Researcher: The target is a GYD domain-containing protein from an unclassified Bradyrhizobium: MKYVLLGNLSPEWASKQSERIGKAKAKLDNLGIKIESIHYTQGYYDFVDIIDAPNPEAVLAFSVWYSTQGLGRIQSMPAFDAKSFEAAIKNAVG

The starting antibody Fv, numbered sequentially along each chain, is: VH: EVQLVESGGGLVQPGGSLRLSCAASGFTDSRIEAHWVRQAPGKGLEWVASIDSILDFASYADSVKGRFTISADTSKNTAYLQMNSLRAEDTAVYYCARPPELYDTEHYGTNALVYWGQGTLVTVSS VL: DIQMTQSPSSLSASVGDRVTITCRASQSIISQVAWYQQKPGKAPKLLIYSASNLDSGVPSRFSGSRSGTDFTLTISSLQPEDFATYYCQQLYDVLYTFGQGTKVEIK

The predicted pose of the binder on its target:
Amino acid sequence: MKYVLLGNLSPEWASKQSERIGKAKAKLDNLGIKIESIHYTQGYYDFVDIIDAPNPEAVLAFSVWYSTQGLGRIQSMPAFDAKSFEAAIKNAVG
Amino acid sequence: EVQLVESGGGLVQPGGSLRLSCAASGFTDSRIEAHWVRQAPGKGLEWVASIDSILDFASYADSVKGRFTISADTSKNTAYLQMNSLRAEDTAVYYCARPPELYDTEHYGTNALVYWGQGTLVTVSS
Amino acid sequence: DIQMTQSPSSLSASVGDRVTITCRASQSIISQVAWYQQKPGKAPKLLIYSASNLDSGVPSRFSGSRSGTDFTLTISSLQPEDFATYYCQQLYDVLYTFGQGTKVEIK
């Protein structure tokens, strides 16, 4: 299932790009989470990920782990393609 | 049908350089997650390097760190291993391998190396 | 680095025997282990992923298990085509370390 992650990097880790990415990749792999894309952003959030995860518990585990490691904080949102959204509209109004 | 084909192996003197290529076909996405695994004659498998083209992240075994560089060209669906300062102990068959694709439902939750090439021989000798 | 200590280094067994190969991780790696079979002159082939999941097309006589940091590959009834070298690999960190291998000889 697809998710959008919005993240903030802690000051201690922002300049340690390679080490931070390596730790995160290892944890994502352990949880069965695949990254489709990542972009670094300028504003309230520092990065946006599009991911595919096996279940919402895996996403929660990654978000909790990220905070407990002091890497930063993550918000997550289930994401739906246009067909899924159209189907939801039909179910809501039908 | 997924295929991985290694090329670029050969005979090289100690201190020399060589670039290996791993061309992939039959994959359904443009991402490259690729591994190089080597096997010295009569010896076991040794993981050498990996790259994740989405994260722009590479990792290396201590035995090759600073001498080898893994890279990927997503437009050609090809991973590379640039090997510099070669030593006799680098003599091996070099395999490229890849984990499951993004939406592989049979191997969900694993990075096990599902796809393997047939290997290319690198010989480092005077 | 995570070390994968594989044992035995070699064994000889008869057709029909139950064969067990063990791989011990130097730290907890949860179930992030794969097992591979390699026949002479061939590339390795995935047998088992996530410690216990059989890859498609692998005979049911192969099984994998985990007890703590000990991982086991079992062949319940050895067949002539199972002559090969077997490797475990950790997938827990980004260094993807292999065990040293176990050569299985059929007698």

Where is the site?

Modeller: It spans the target's helix face from S18 to N30, the strand from K34 to I38, and the nearby D52 to P54. All structures here are modelled, so every effect on binding is a prediction, not a measurement.

Researcher: Take heavy G109D. This CDR-H3 glycine grazes target D29 and G32.

Modeller: The ranking is essentially unchanged. The aspartate only brushes target G32, apparently finding no partner.

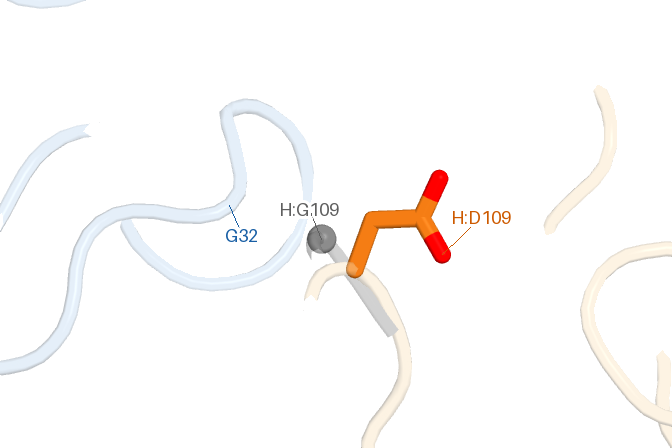
Heavy G109D beside target G32, with old side chains gray, new ones orange and target residues blue. In every panel, a dashed line is a polar contact in that particular model; the text counts only contacts that most of the models share.

Researcher: And heavy I54K, in CDR-H2? The isoleucine lies against target I35, E36 and S37.

Modeller: It ranks lower and cannot be placed reliably. A long, charged side chain may fit poorly against this strand.

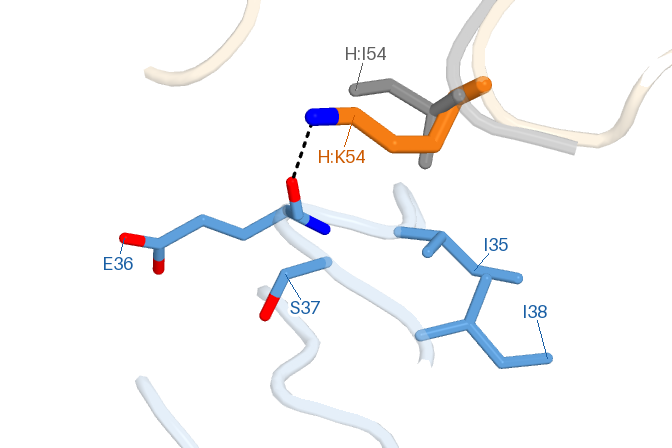
Heavy I54K with target I35 to I38.

Researcher: What about heavy I54V at that same spot, with light N53T in CDR-L2, where the asparagine has no persistent contact?

Modeller: The calculation favors the pair, which becomes the working design. Valine keeps the isoleucine's partners and threonine stays off the target. The contacts don't explain the gain, and neither substitution can be credited alone.

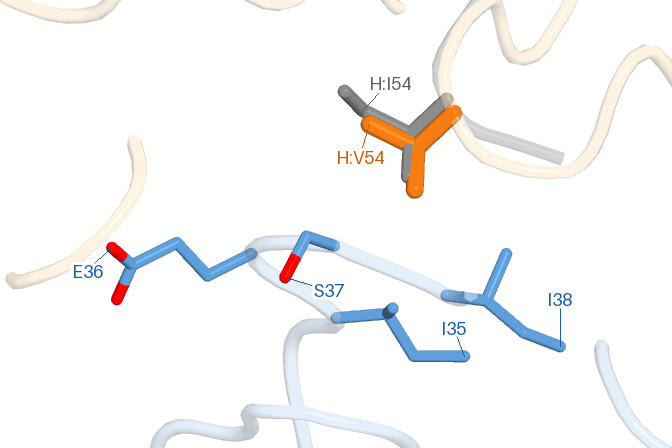
Heavy I54V with target I35 to I38.

Researcher: Light Y96F removes a CDR-L3 hydroxyl that hydrogen-bonds to target D29.

Modeller: It ranks about level. Phenylalanine just skims D29, while heavy Y103 gains a backbone hydrogen bond to target D52. The hydroxyl seems dispensable.

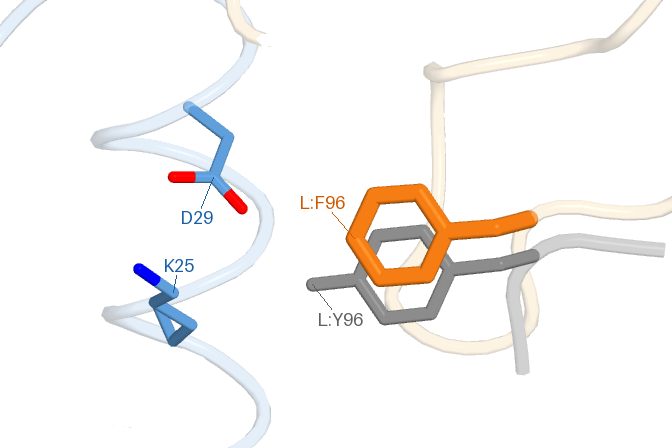
Light Y96F with target K25 and D29.

Researcher: Consider heavy F57L with heavy Y103D. F57 covers target I21 and G22; Y103 hydrogen-bonds to target E36 and rests against target D52.

Modeller: This variant is predicted to destabilize the complex greatly. Leucine still reaches the helix, but aspartate loses the tyrosine's contacts. An acid near two target acids is a plausible cause, though the substitutions aren't separated.

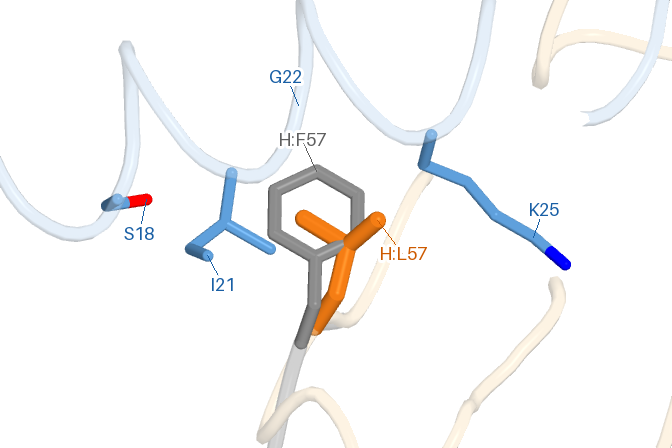
Heavy F57L with target S18, I21, G22 and K25.

Researcher: How about heavy L102W with light L91F? The first leucine contacts target K34 and E36; the second grazes target N30.

Modeller: The pair is disfavored by the calculation. Phenylalanine remains marginal. Tryptophan adds target I35, I51 and D52, but heavy Y103 loses its bond to target E36, so the extra bulk may disturb its neighbor.

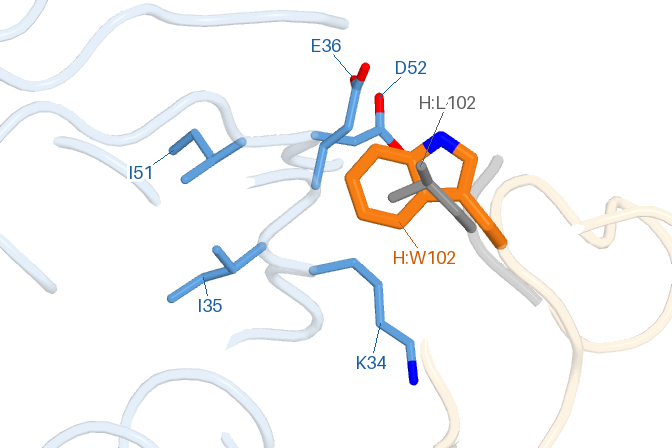
Heavy L102W with target K34 to E36, I51 and D52.

Researcher: Heavy P100Y replaces a CDR-H3 proline whose backbone hydrogen-bonds to target K34.

Modeller: That ranks lower. The bond disappears and tyrosine makes no lasting contact. Proline's rigidity may hold the loop in shape.

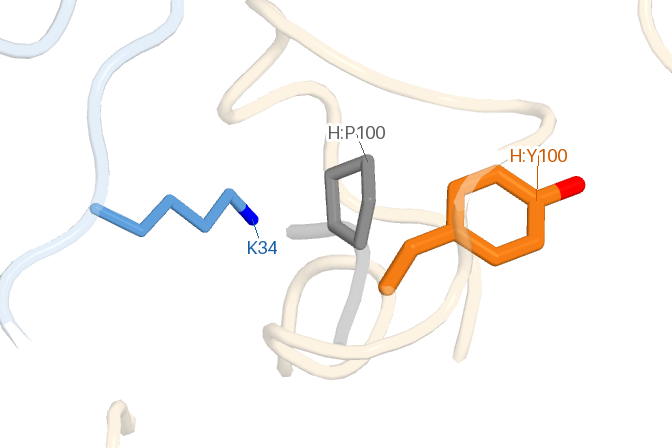
Heavy P100Y with target K34.

Researcher: And heavy R31H? This CDR-H1 arginine sits near the similarly charged target K34.

Modeller: The calculation shows little difference. Histidine removes that charge pairing and brushes target I35, while heavy V54 loses touch with target E36. Any repulsion was probably minor.

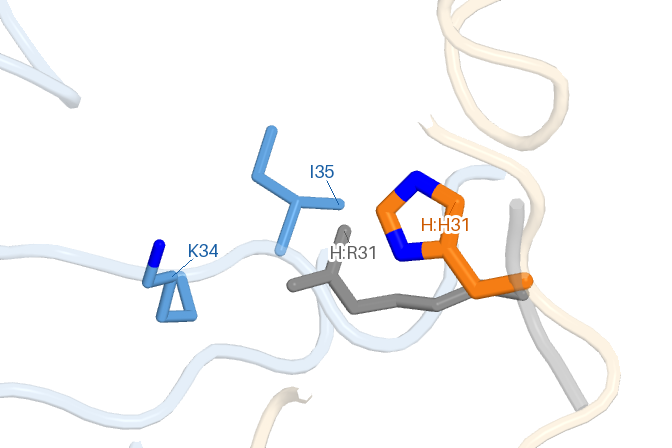
Heavy R31H with target K34 and I35.

Researcher: What if light Y96R replaces the tyrosine bonded to target D29?

Modeller: The ranking holds steady. Arginine forms a salt bridge with D29 but approaches the positive target K25. Heavy E33 loses its bridge to target K34, and heavy N111 its bond to D29, so gains and losses may cancel.

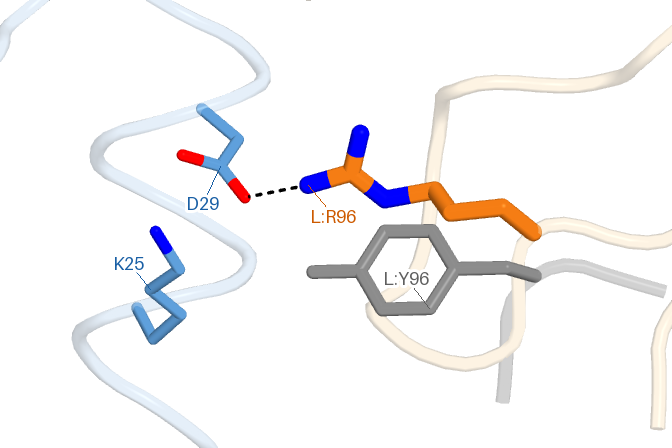
Light Y96R with target K25 and D29.

Researcher: Heavy Y103F takes the hydroxyl from the tyrosine contacting target E36 and D52.

Modeller: It is predicted to destabilize the complex. Phenylalanine holds neither contact, suggesting that the hydrogen bond to E36 anchors the ring.

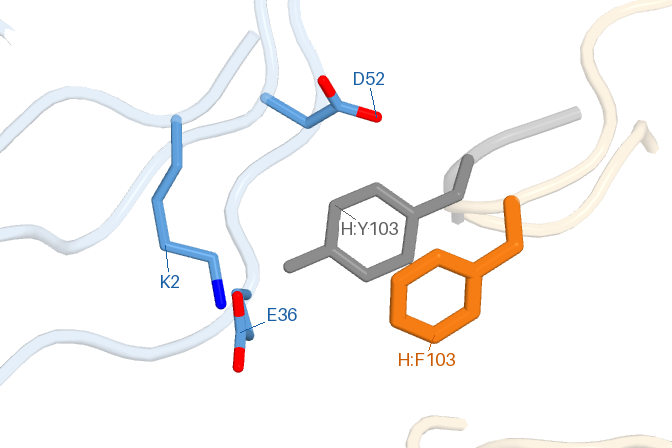
Heavy Y103F with target K2, E36 and D52.

Researcher: And light Y92F, in CDR-L3, where the tyrosine leans against target N30?

Modeller: It ranks much the same. Phenylalanine keeps that contact, so the ring appears sufficient.

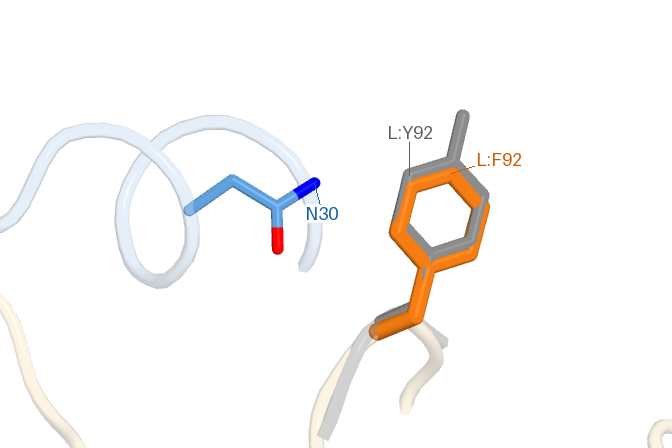
Light Y92F with target N30.

Researcher: Take heavy D52Q with heavy L55W. The aspartate forms a salt bridge with target K25; the leucine nestles among target I21, K25 and I35.

Modeller: The calculation disfavors them. Glutamine touches K25 without the bridge, and heavy E33 loses its bridge to target K34. Tryptophan adds target L28 and I38, but its bulk may shift the interface. Either substitution could be responsible.

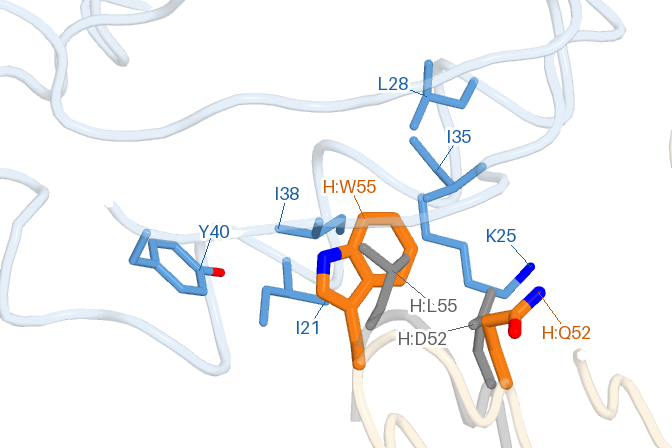
Heavy L55W and D52Q with target I21, K25, L28, I35, I38 and Y40.

Researcher: What about heavy L55K with heavy F57Y? That leucine and phenylalanine both touch target I21.

Modeller: This ranks far lower, with no dependable placement. Lysine among isoleucines and beside target K25 is a likely problem, though the tyrosine may contribute.

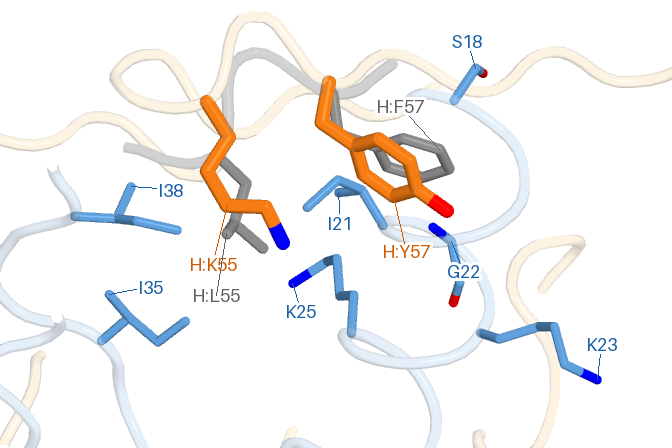
Heavy L55K and F57Y, laid onto the earlier design's pose, with target I21, G22, K25, I35 and I38.

Researcher: Heavy D52Y replaces the aspartate paired with target K25.

Modeller: Predicted stability is roughly unchanged. Tyrosine lies against target K25 and I35 and hydrogen-bonds to the I35 backbone, which may repay the lost salt bridge.

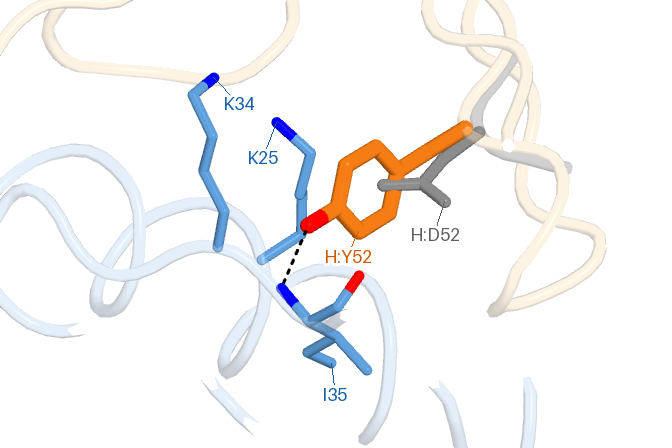
Heavy D52Y with target K25, K34 and I35.

Researcher: And heavy E33Y? This CDR-H1 glutamate bridges target K25 and K34, close to the acidic target D29.

Modeller: It is strongly disfavored by the calculation. Tyrosine contacts and hydrogen-bonds to K25, but both bridges vanish. A negative charge between these lysines appears important.

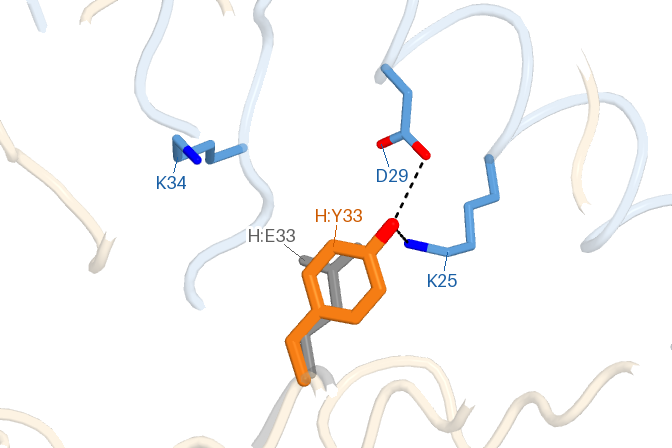
Heavy E33Y with target K25, D29 and K34.

Researcher: What about heavy G109R, at the glycine grazing target D29 and G32?

Modeller: It is predicted to stabilize the complex and joins the working design. Arginine lies along target G32, A53 and P54, hydrogen-bonds to the backbones of target G32 and D52, and forms a salt bridge with that aspartate. Its reach and charge, which G109D lacked, probably outweigh its closeness to target K34 and the loss of heavy E33's bridge to that lysine.

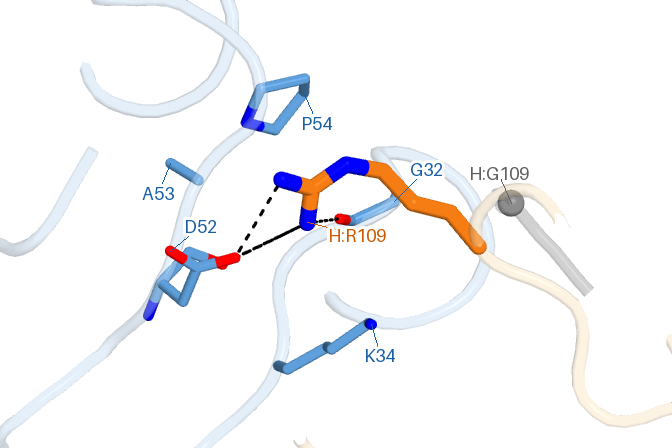
Heavy G109R, with the old binder laid onto the new pose, beside target G32, K34 and D52 to P54.

Researcher: And heavy L55M, at the leucine among target I21, K25 and I35?

Modeller: The two rank about equally. Methionine keeps those contacts and adds target I38, so another flexible nonpolar side chain seems acceptable.

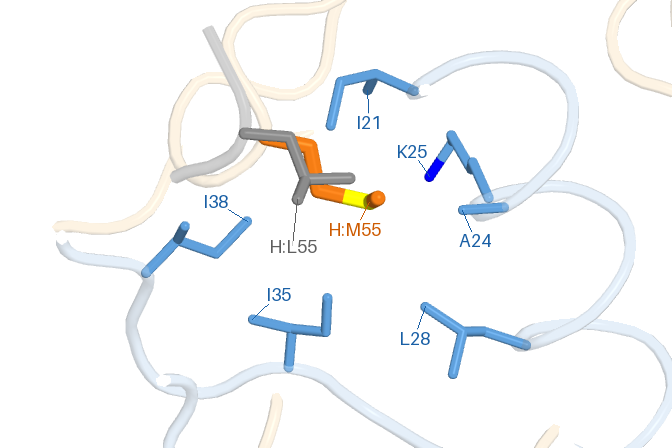
Heavy L55M with target I21, K25, I35 and I38.

Researcher: Which design comes out best?

Modeller: The one carrying heavy I54V, heavy G109R and light N53T. It ranks far higher than the start, and its predicted interface is moderately confident: VH: EVQLVESGGGLVQPGGSLRLSCAASGFTDSRIEAHWVRQAPGKGLEWVASIDSVLDFASYADSVKGRFTISADTSKNTAYLQMNSLRAEDTAVYYCARPPELYDTEHYRTNALVYWGQGTLVTVSS VL: DIQMTQSPSSLSASVGDRVTITCRASQSIISQVAWYQQKPGKAPKLLIYSASTLDSGVPSRFSGSRSGTDFTLTISSLQPEDFATYYCQQLYDVLYTFGQGTKVEIK

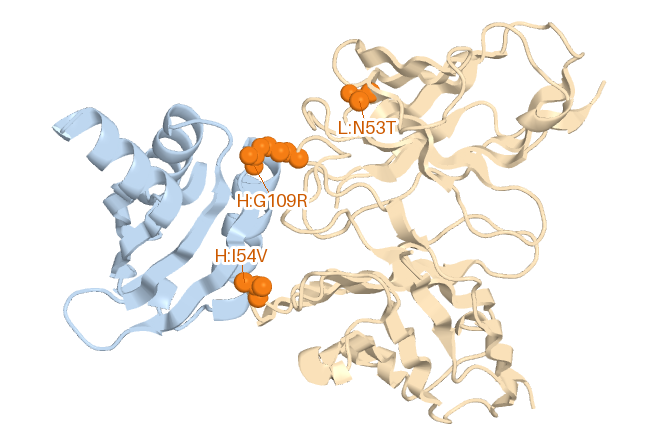
The final complex, target pale blue and binder pale orange, with changed side chains as orange spheres.

Researcher: What does this target want from a binder?

Modeller: The predictions favor complementary charges: glutamate at heavy 33 for target K25, and arginine at heavy 109 for target D52. They favor tyrosine at heavy 103 to bond with target E36, and proline at heavy 100. Along the helix and strand, they favor nonpolar residues: valine at heavy 54, leucine or methionine at heavy 55, and the retained heavy F57 and L102. Heavy 31 and 52 and light 92 and 96 look more tolerant.

They argue against removing the heavy E33 charge or Y103 hydroxyl, and against lysine at heavy 54. Lysine at heavy 55 and tryptophan at heavy 55 or 102 also look risky, though each appears only alongside another substitution.